# Designing a minibinder against a MaoC-like protein

The target is a MaoC-like domain-containing protein from Ferroacidibacillus organovorans, possibly a single domain of it. Its site combines a strand edge with neighbouring helices and loops.

Target sequence: MSLAYQIGDSLPRLERGPIQADMLTRYAQISGDFNPIHLDEKAANAAGLNGVIAHGMLSMAYAGSMLTQAFGDAGELVDFTVRFRGMVHLGDLVTCEGTVTNIVASDDGKIATIAVSVKTNHQDIAIKGTANVRLKEDVAR

Starting 63-residue binder: MDFLGITVRARFFDGRAIVEASRDGSDEPLITARYEFGRDERGRLLLLRLLEERGNDDSDFFI

Computed backbone of the complex, before any changes:
């Protein structure tokens, strides 16, 4: 269980990639987002992007997976807010990181606040965000 | 192109998400959508569908 997390703790990192075209095609099919900047190099270049970029929402989903894996059954994601700060291109490696910044009491336990980032091997930051996770009551105290 | 400067908020209830996209600093959504959770073949969380509700502008808005 994630009962050992305290303010200042880092979550286990989640790494994904390199980003491949078939990942973006599949994400388009699942999400319904067929914007050609994610699928067609000519369209992306015409938009000034220097090649195809991944959906921002895919990067957010990777960060969501980091949160879900870190807390498992011990926590429930309540909300997740992200700001898109940079692009993820085909071939990029993506690293998701999270740090516990606050833990406060709630009705049925505690709410942990996690500062979230998603970085690439070419850009410093693609996403910055904040998530709130409801923790089950700590029975190992 | 204006995908930077966009904030996405997701709130989660019982395997569903309500997702809003807005310009940074605004609490007025450009798009509000409902999803069920999806997972890819590796179990990664995917937000599945962006619905156009509030006079959404399809022409130049991308994430």
């Amino acid at each position: 269980m994630s009962l050992a997390y305290q303010i200042g703790d880092s979550l286990p990192r989640l790494e994904r990639g390199p980003i491949q075209a078939d990942m973006l095609t599949r994400y388009a099919q699942i999400s319904g987002d067929f914007n050609p900047i994610h699928l067609d190099e000519k369209a992306a270049n015409a938009a000034g992007l220097n090649g195809v970029i991944a959906h921002g929402m895919l990067s957010m989903a990777y960060a969501g997976s980091m949160l879900t894996q870190a807390f498992g059954d011990a926590g429930e994601l309540v909300d997740f807010t992200v700001r898109f700060r940079g692009m993820v291109h085909l071939g990029d490696l993506v690293t998701c990181e999270g740090t516990v910044t606050n833990i406060v009491a709630s009705d049925d336990g505690k709410i942990a606040t996690i500062a979230v980032s998603v970085k690439t091997n070419h850009q410093d930051i693609a996403i910055k965000g904040t998530a709130n996770v409801r923790l089950k009551e700590d029975v190992a105290r | 192109m204006d995908f930077l400067g966009i904030t996405v908020r997701a709130r989660f209830f019982d395997g569903r998400a309500i997702v809003e996209a807005s310009r940074d600093g605004s609490d007025e959504p450009l798009i509000t959508a409902r999803y069920e959770f999806g997972r890819d073949e590796r179990g990664r969380l995917l937000l599945l569908r962006l619905l156009e509700e509030r006079g959404n502008d399809d022409s130049d808005f991308f994430i």

All structures and binding changes here are computed predictions, not measurements.

Initially, binder I6, V8, A10 and F12 form backbone hydrogen bonds with target F84, V82, F80 and V78, respectively. Each step mutates the incumbent, the best design so far.

## 1. M1F+R39F+L47S

Where does M1F+R39F+L47S land relative to the incumbent? On par in predicted binding, so the starting design stays. Binder F1 adds target M87 to its L49 contact, while S47 gives up target M57 and F39 has no lasting partner. The hydrophobic gain and loss may cancel.

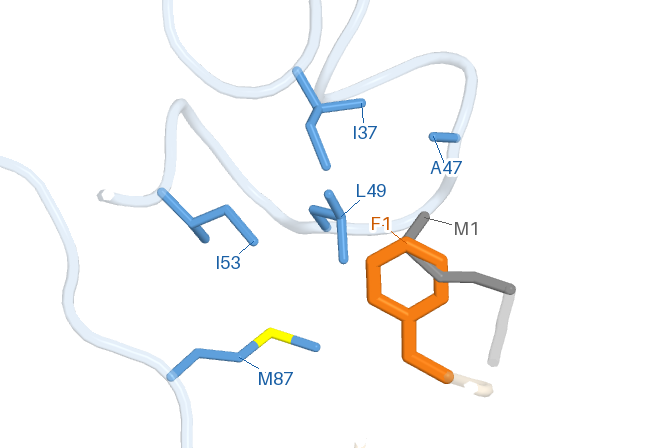
Binder M1F, old side chain gray and new orange, with target L49, I53 and M87 in blue. These views use one predicted model apiece and draw its polar contacts as dashes; the text counts only contacts that most of the models share.

## 2. A10R+F62N

Does A10R+F62N lose or gain affinity? It loses predicted affinity and is dropped. Binder A10 pairs with target F80, and F62 rests against target N35 and I37, but the variant cannot be placed reliably. Arginine may suit the hydrophobic surroundings of position 10 poorly, though neither mutation is isolated.

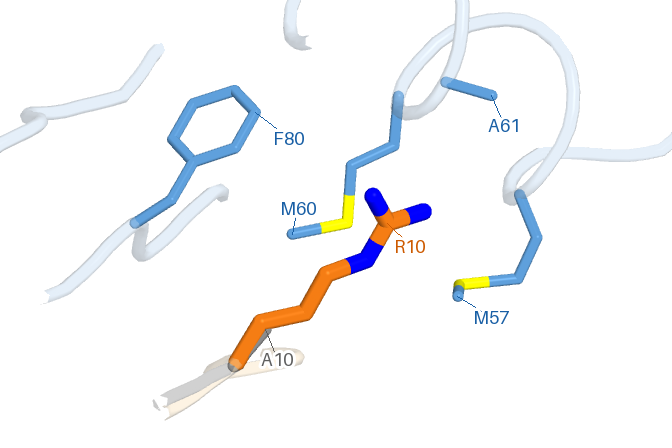
Binder A10R with target M57, M60, A61 and F80.

## 3. A10N+D24A+L45F+L48Y

Does A10N+D24A+L45F+L48Y improve affinity? No, predicted affinity is steady, and the incumbent stays. Beforehand, binder A10, D24 and L45 meet target F80, R83 and G64, respectively. The variant's placement is uncertain, so contacts cannot explain the tie.

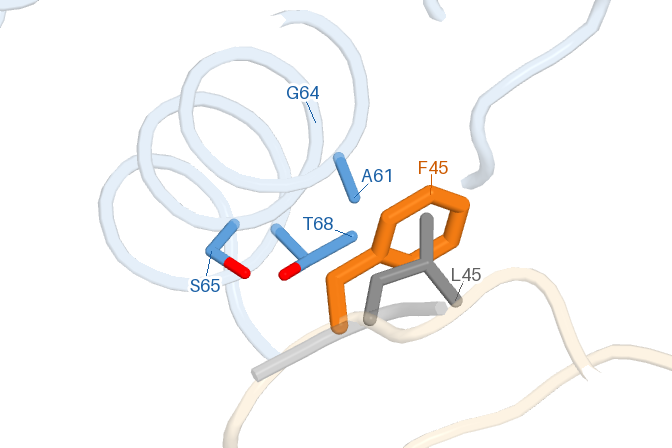
Binder L45F with target A61, G64, S65 and T68.

## 4. R9S+L50S

How does R9S+L50S compare with the incumbent? It matches it closely in modelled affinity and is not kept. Binder S9 retains the contact with target T81 and adds a hydrogen bond, while position 50 still grazes target S31. Lost contacts with target I53 and G64 may offset that bond.

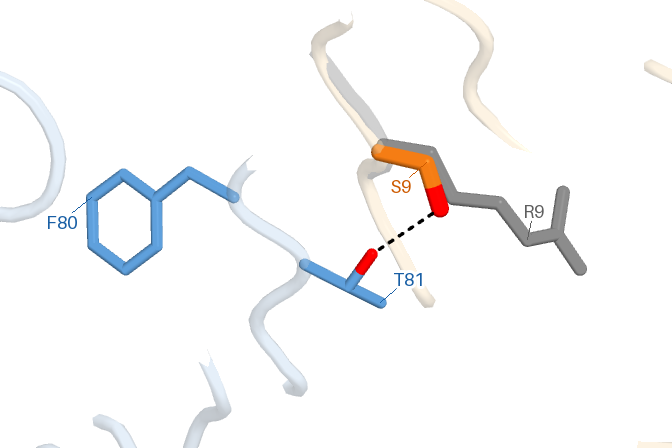
Binder R9S with target F80 and T81.

## 5. F62S

What is F62S likely to do to binding? It is predicted to enhance it, and is carried forward. The binder's phenylalanine lies against target N35 and I37; serine keeps N35 and hydrogen-bonds to D33 and H38. This largely polar loop appears to prefer a small hydroxyl group to an aromatic ring.

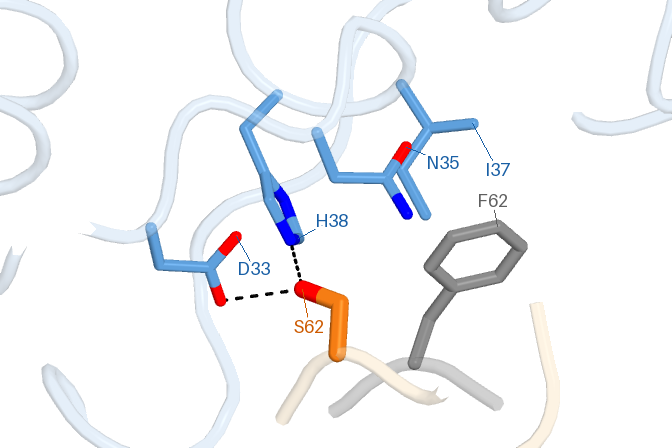
Binder F62S with target D33, N35, I37 and H38.

## 6. V8Y+R11K

If we make V8Y+R11K, do we lose affinity? Yes, predicted affinity falls, and both are discarded. Binder V8 nestles among target M57, M60 and F84, whereas R11 only skims the target strand. Tyrosine may be too large, but there is no dependable structure to confirm it.

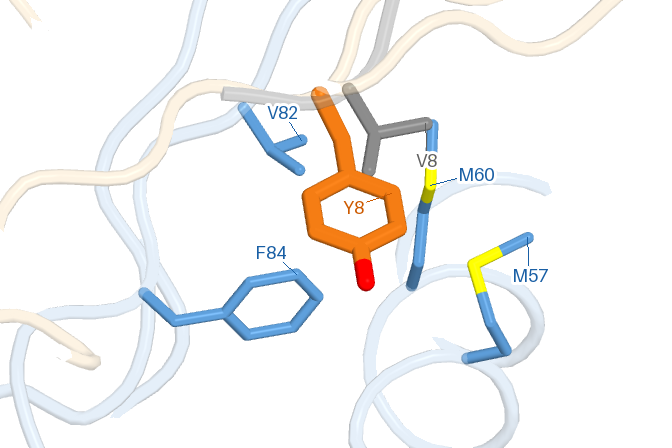
Binder V8Y with target M57, M60, V82 and F84.

## 7. L4N

Where does L4N land relative to the incumbent? Below it in predicted binding, so leucine stays. Binder L4 lies along target R85, G86 and M87, a loop that asparagine hardly reaches. Losing this nonpolar cover seems to outweigh a new salt bridge between binder D24 and target R83.

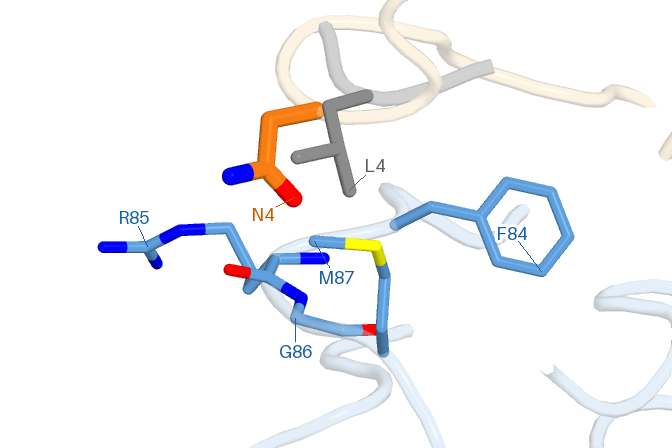
Binder L4N with target F84, R85, G86 and M87.

## 8. I6F+E41Q+L46Y+R49F

Does I6F+E41Q+L46Y+R49F lose or gain affinity? It loses computed affinity and is set aside. In the incumbent, I6 pairs with target F84, E41 forms a salt bridge with target R26, and L46 meets target I30. Glutamine removes that bridge's charge, but without a trustworthy complex the cause remains open.

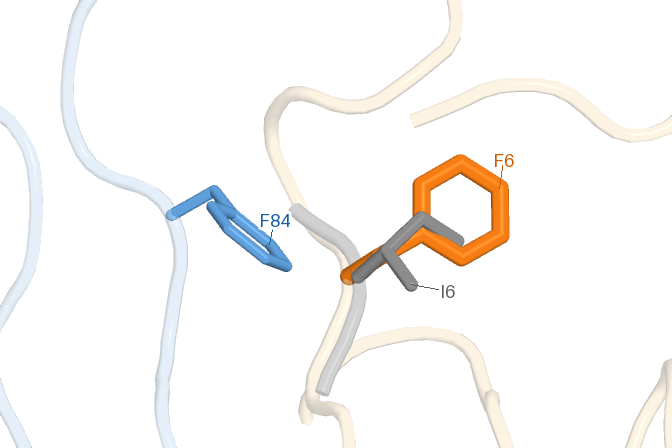
Binder I6F with target F84.

## 9. L4S+V8S+R39N+G43H

Does L4S+V8S+R39N+G43H improve affinity? No, predicted affinity drops, and the incumbent stands. Binder L4 and V8 cover target residues including M87, M57 and M60, while R39 and G43 only brush target T68. The serines plausibly sacrifice hydrophobic packing, although the variant's position is unresolved.

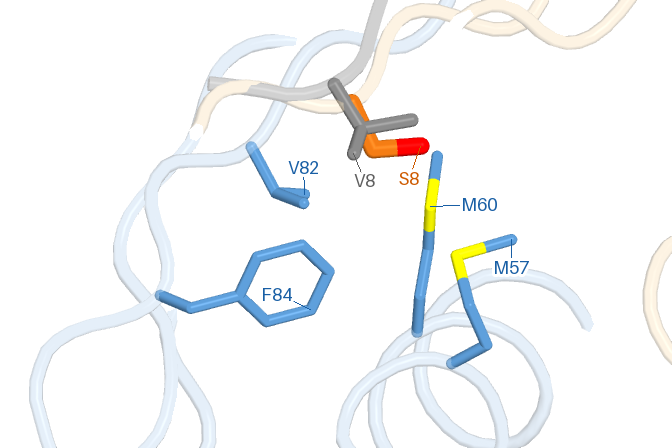
Binder V8S with target M57, M60, V82 and F84.

## 10. L45D+L48W

How does L45D+L48W compare with the incumbent? It outperforms it in predicted affinity and replaces it. Binder position 45 trades target G64 for a salt bridge with R16 and contact with Y62. Where binder L48 scarcely reaches the surface, tryptophan spreads over target Y27, M57 and A61. Both charge pairing and added burial could contribute.

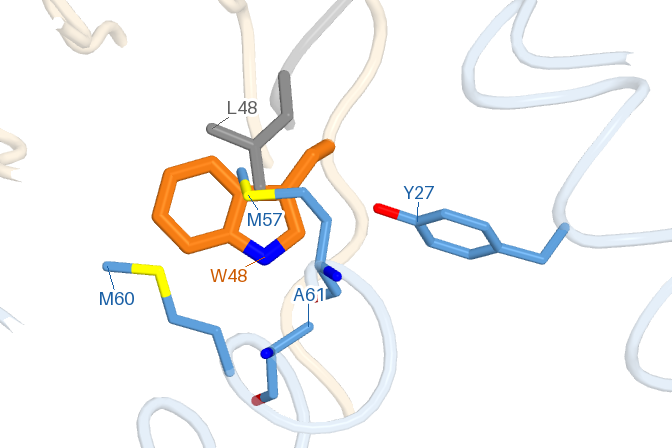
Binder L48W with target Y27, M57, M60 and A61.

## 11. F3L+A10F+F12L+D60Y

What is F3L+A10F+F12L+D60Y likely to do to binding? It is expected to diminish it, and is dropped. Binder F10 gains packing with target M57, M60 and F80, but L3 loses target I53 and M87, and L12 loses F80. Binder Y60 finds no stable partner. Since V8 also loses M60, the new ring may merely displace its neighbours.

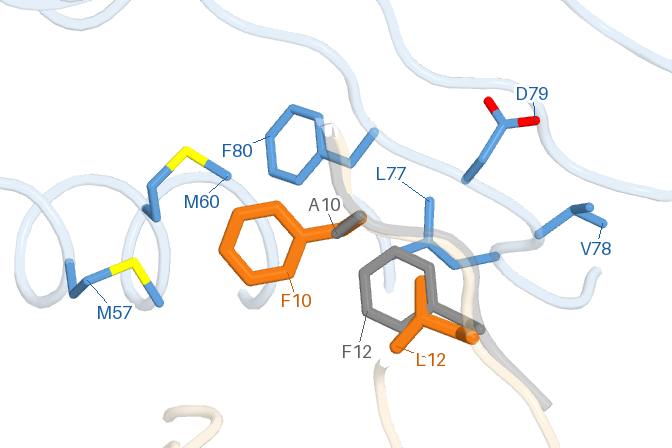
Binder F12L and A10F with target M57, M60 and L77 through F80.

## 12. F3H+F37L+R44Y+I63L

If we make F3H+F37L+R44Y+I63L, do we lose affinity? No, we gain predicted affinity, and all four are kept. Binder R44 sits loosely by the like-charged target R16; Y44 instead lies against target L67, T68 and L77 and hydrogen-bonds to the G75 backbone.

Binder H3 exchanges target I53 for G56, L63 retains only a backbone bond to G56, and position 37 stays off the interface. Tyrosine is a plausible contributor, but the binder also shifts, so credit cannot be assigned.

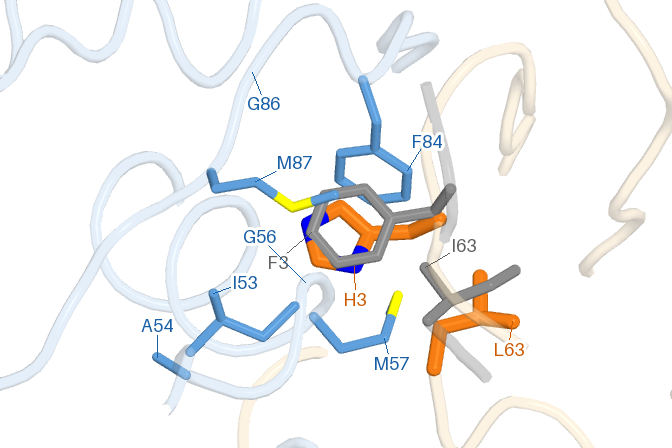
Binder F3H and I63L with target I53, G56, M57, F84 and M87.

## 13. D24T

Where does D24T land relative to the incumbent? Below it in modelled binding, so aspartate stays. Binder D24 forms a salt bridge with target R83. Neutral threonine still touches that arginine, suggesting that charge is what counts in this arrangement.

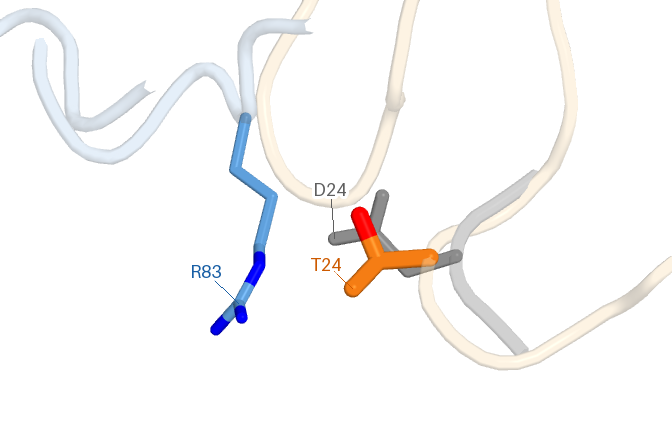
Binder D24T with target R83.

## 14. T32R+W48L+L63I

Does T32R+W48L+L63I lose or gain affinity? It loses predicted affinity and is discarded. Binder W48 now contacts target L58, A61 and Y62, with hydrogen bonds to S65 and the A61 backbone; leucine merely rests against S65. Binder I63 loses the bond to target G56, and position 32 remains unengaged. Either loss could matter.

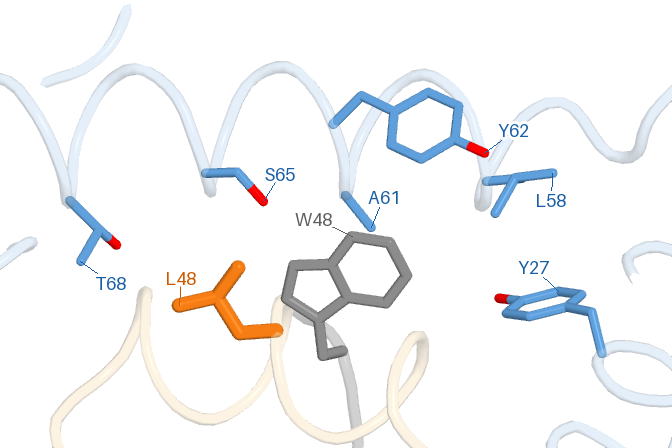
Binder W48L with target L58, A61, Y62 and S65.

## 15. L4F+R42F+S62M

Does L4F+R42F+S62M improve affinity? No, predicted affinity drops sharply, and the incumbent holds. Binder F4 loses leucine's grip on target R85 through M87, F42 forfeits a salt bridge with target D73, and M62 loses a faint contact with target D33. The binder shifts, perhaps because several anchors weaken together.

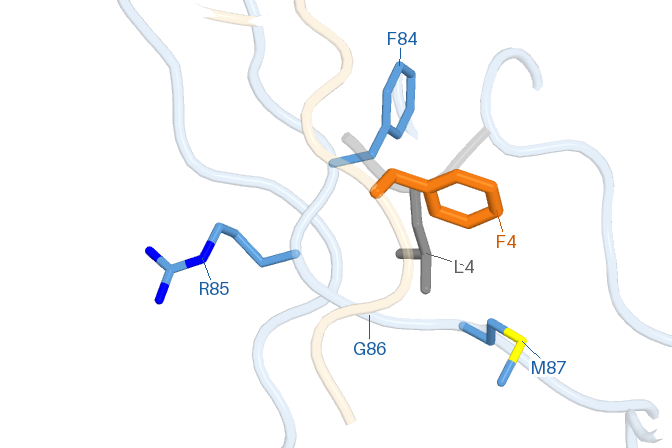
Binder L4F with target F84, R85, G86 and M87.

## 16. D2P+G38V+R49K

How does D2P+G38V+R49K compare with the incumbent? It outperforms it in computed affinity and takes over. Binder P2 adds target L49 to its M87 contact, while V38 and K49 begin to brush target I30. The binder shifts, and its F12 regains target D79 and F80. Proline may suit the nonpolar patch and stiffen the loop, but its effect is not isolated.

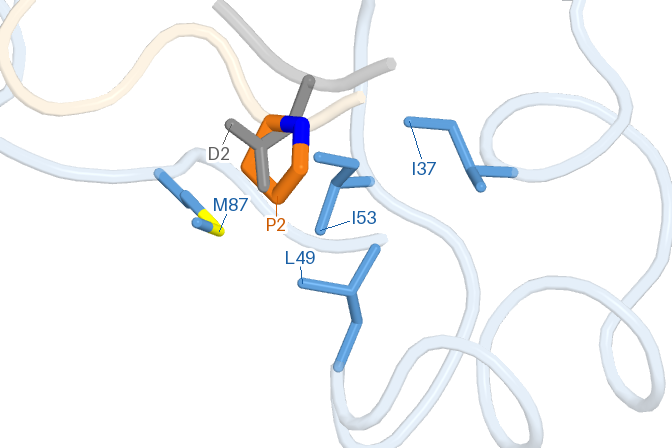
Binder D2P with target I37, L49, I53 and M87.

## 17. L4F+T7V+Y35N+D45G

What is L4F+T7V+Y35N+D45G likely to do to binding? It is predicted to diminish it greatly, and is rejected. Binder G45 loses the salt bridge to target R16, the hydrogen bond to S65 and contact with Y62. Binder F4 loses target M87 and binder N35 loses target M57, while V7 keeps target R83. The polar and hydrophobic losses probably add up.

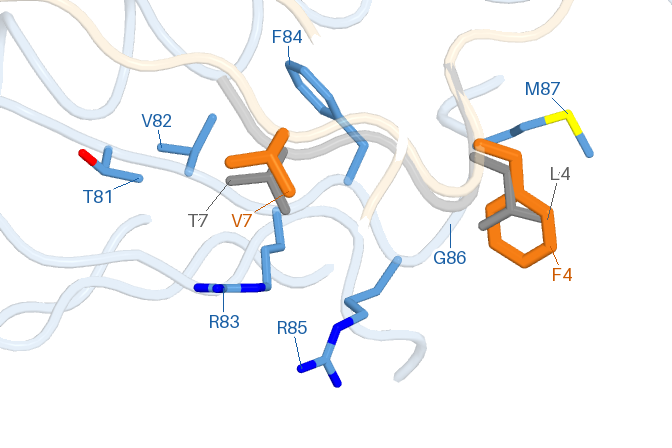
Binder L4F and T7V with target T81 through M87.

## 18. F12M+D45E

If we make F12M+D45E, do we lose affinity? Yes, predicted affinity falls, so neither is kept. Binder M12 still spans target L77 through F80, and E45 keeps target R16, Y62 and S65, so these contacts do not explain the drop. Indirect losses may matter, including binder D40's salt bridge with target R26.

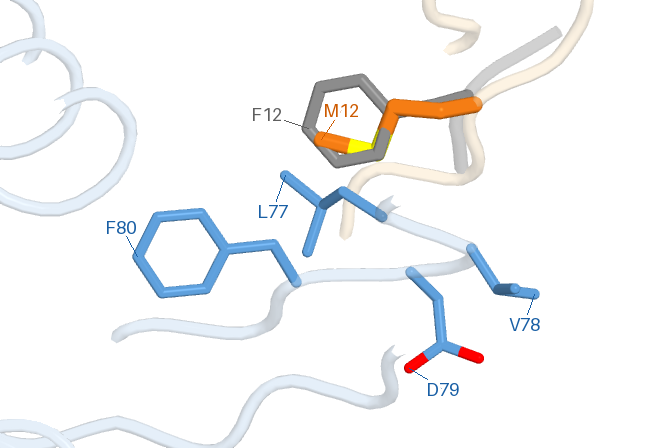
Binder F12M with target L77, V78, D79 and F80.

## The final design

The best design comes from step 16 and is predicted to bind far better than the start, with a confidently modelled interface. It carries D2P+F3H+F37L+G38V+R44Y+L45D+L48W+R49K+F62S+I63L.

Final sequence: MPHLGITVRARFFDGRAIVEASRDGSDEPLITARYELVRDERGYDLLWKLLEERGNDDSDFSL

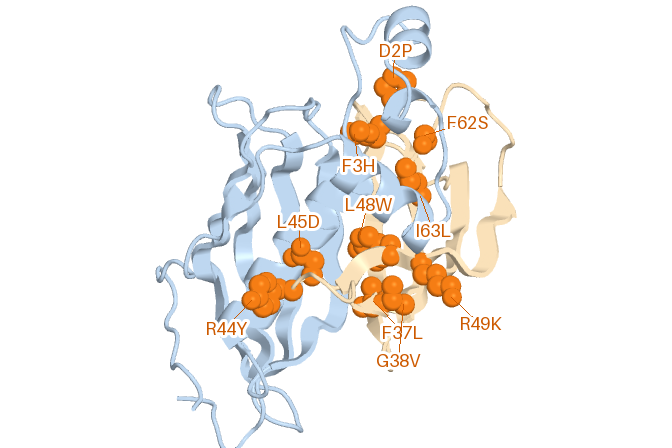
The final complex, target pale blue and binder pale orange, with side chains that differ from the start as orange spheres.

## What this target wants

The predictions favor a binder strand, positions 5 to 12, paired with target V78 through F84. Compact, hydrophobic V8 sits among target M57, M60 and F84, and aromatic F12 covers target L77 through F80.

Single mutations give the clearest preferences: leucine at binder position 4 against target R85 and M87, serine at 62 near target D33, and aspartate at 24 near target R83, although that salt bridge is absent from the final model. Grouped mutations suggest aspartate at 45 facing target R16, tryptophan at 48 against the helix bearing target M57, and proline at 2 beside target L49 and M87.

The predictions disfavor variants with polar or aromatic residues at binder position 4, serine or tyrosine at 8, arginine or phenylalanine at 10, or leucine or methionine at 12. Most of these warnings come from combined mutations, so they remain tentative for any one position.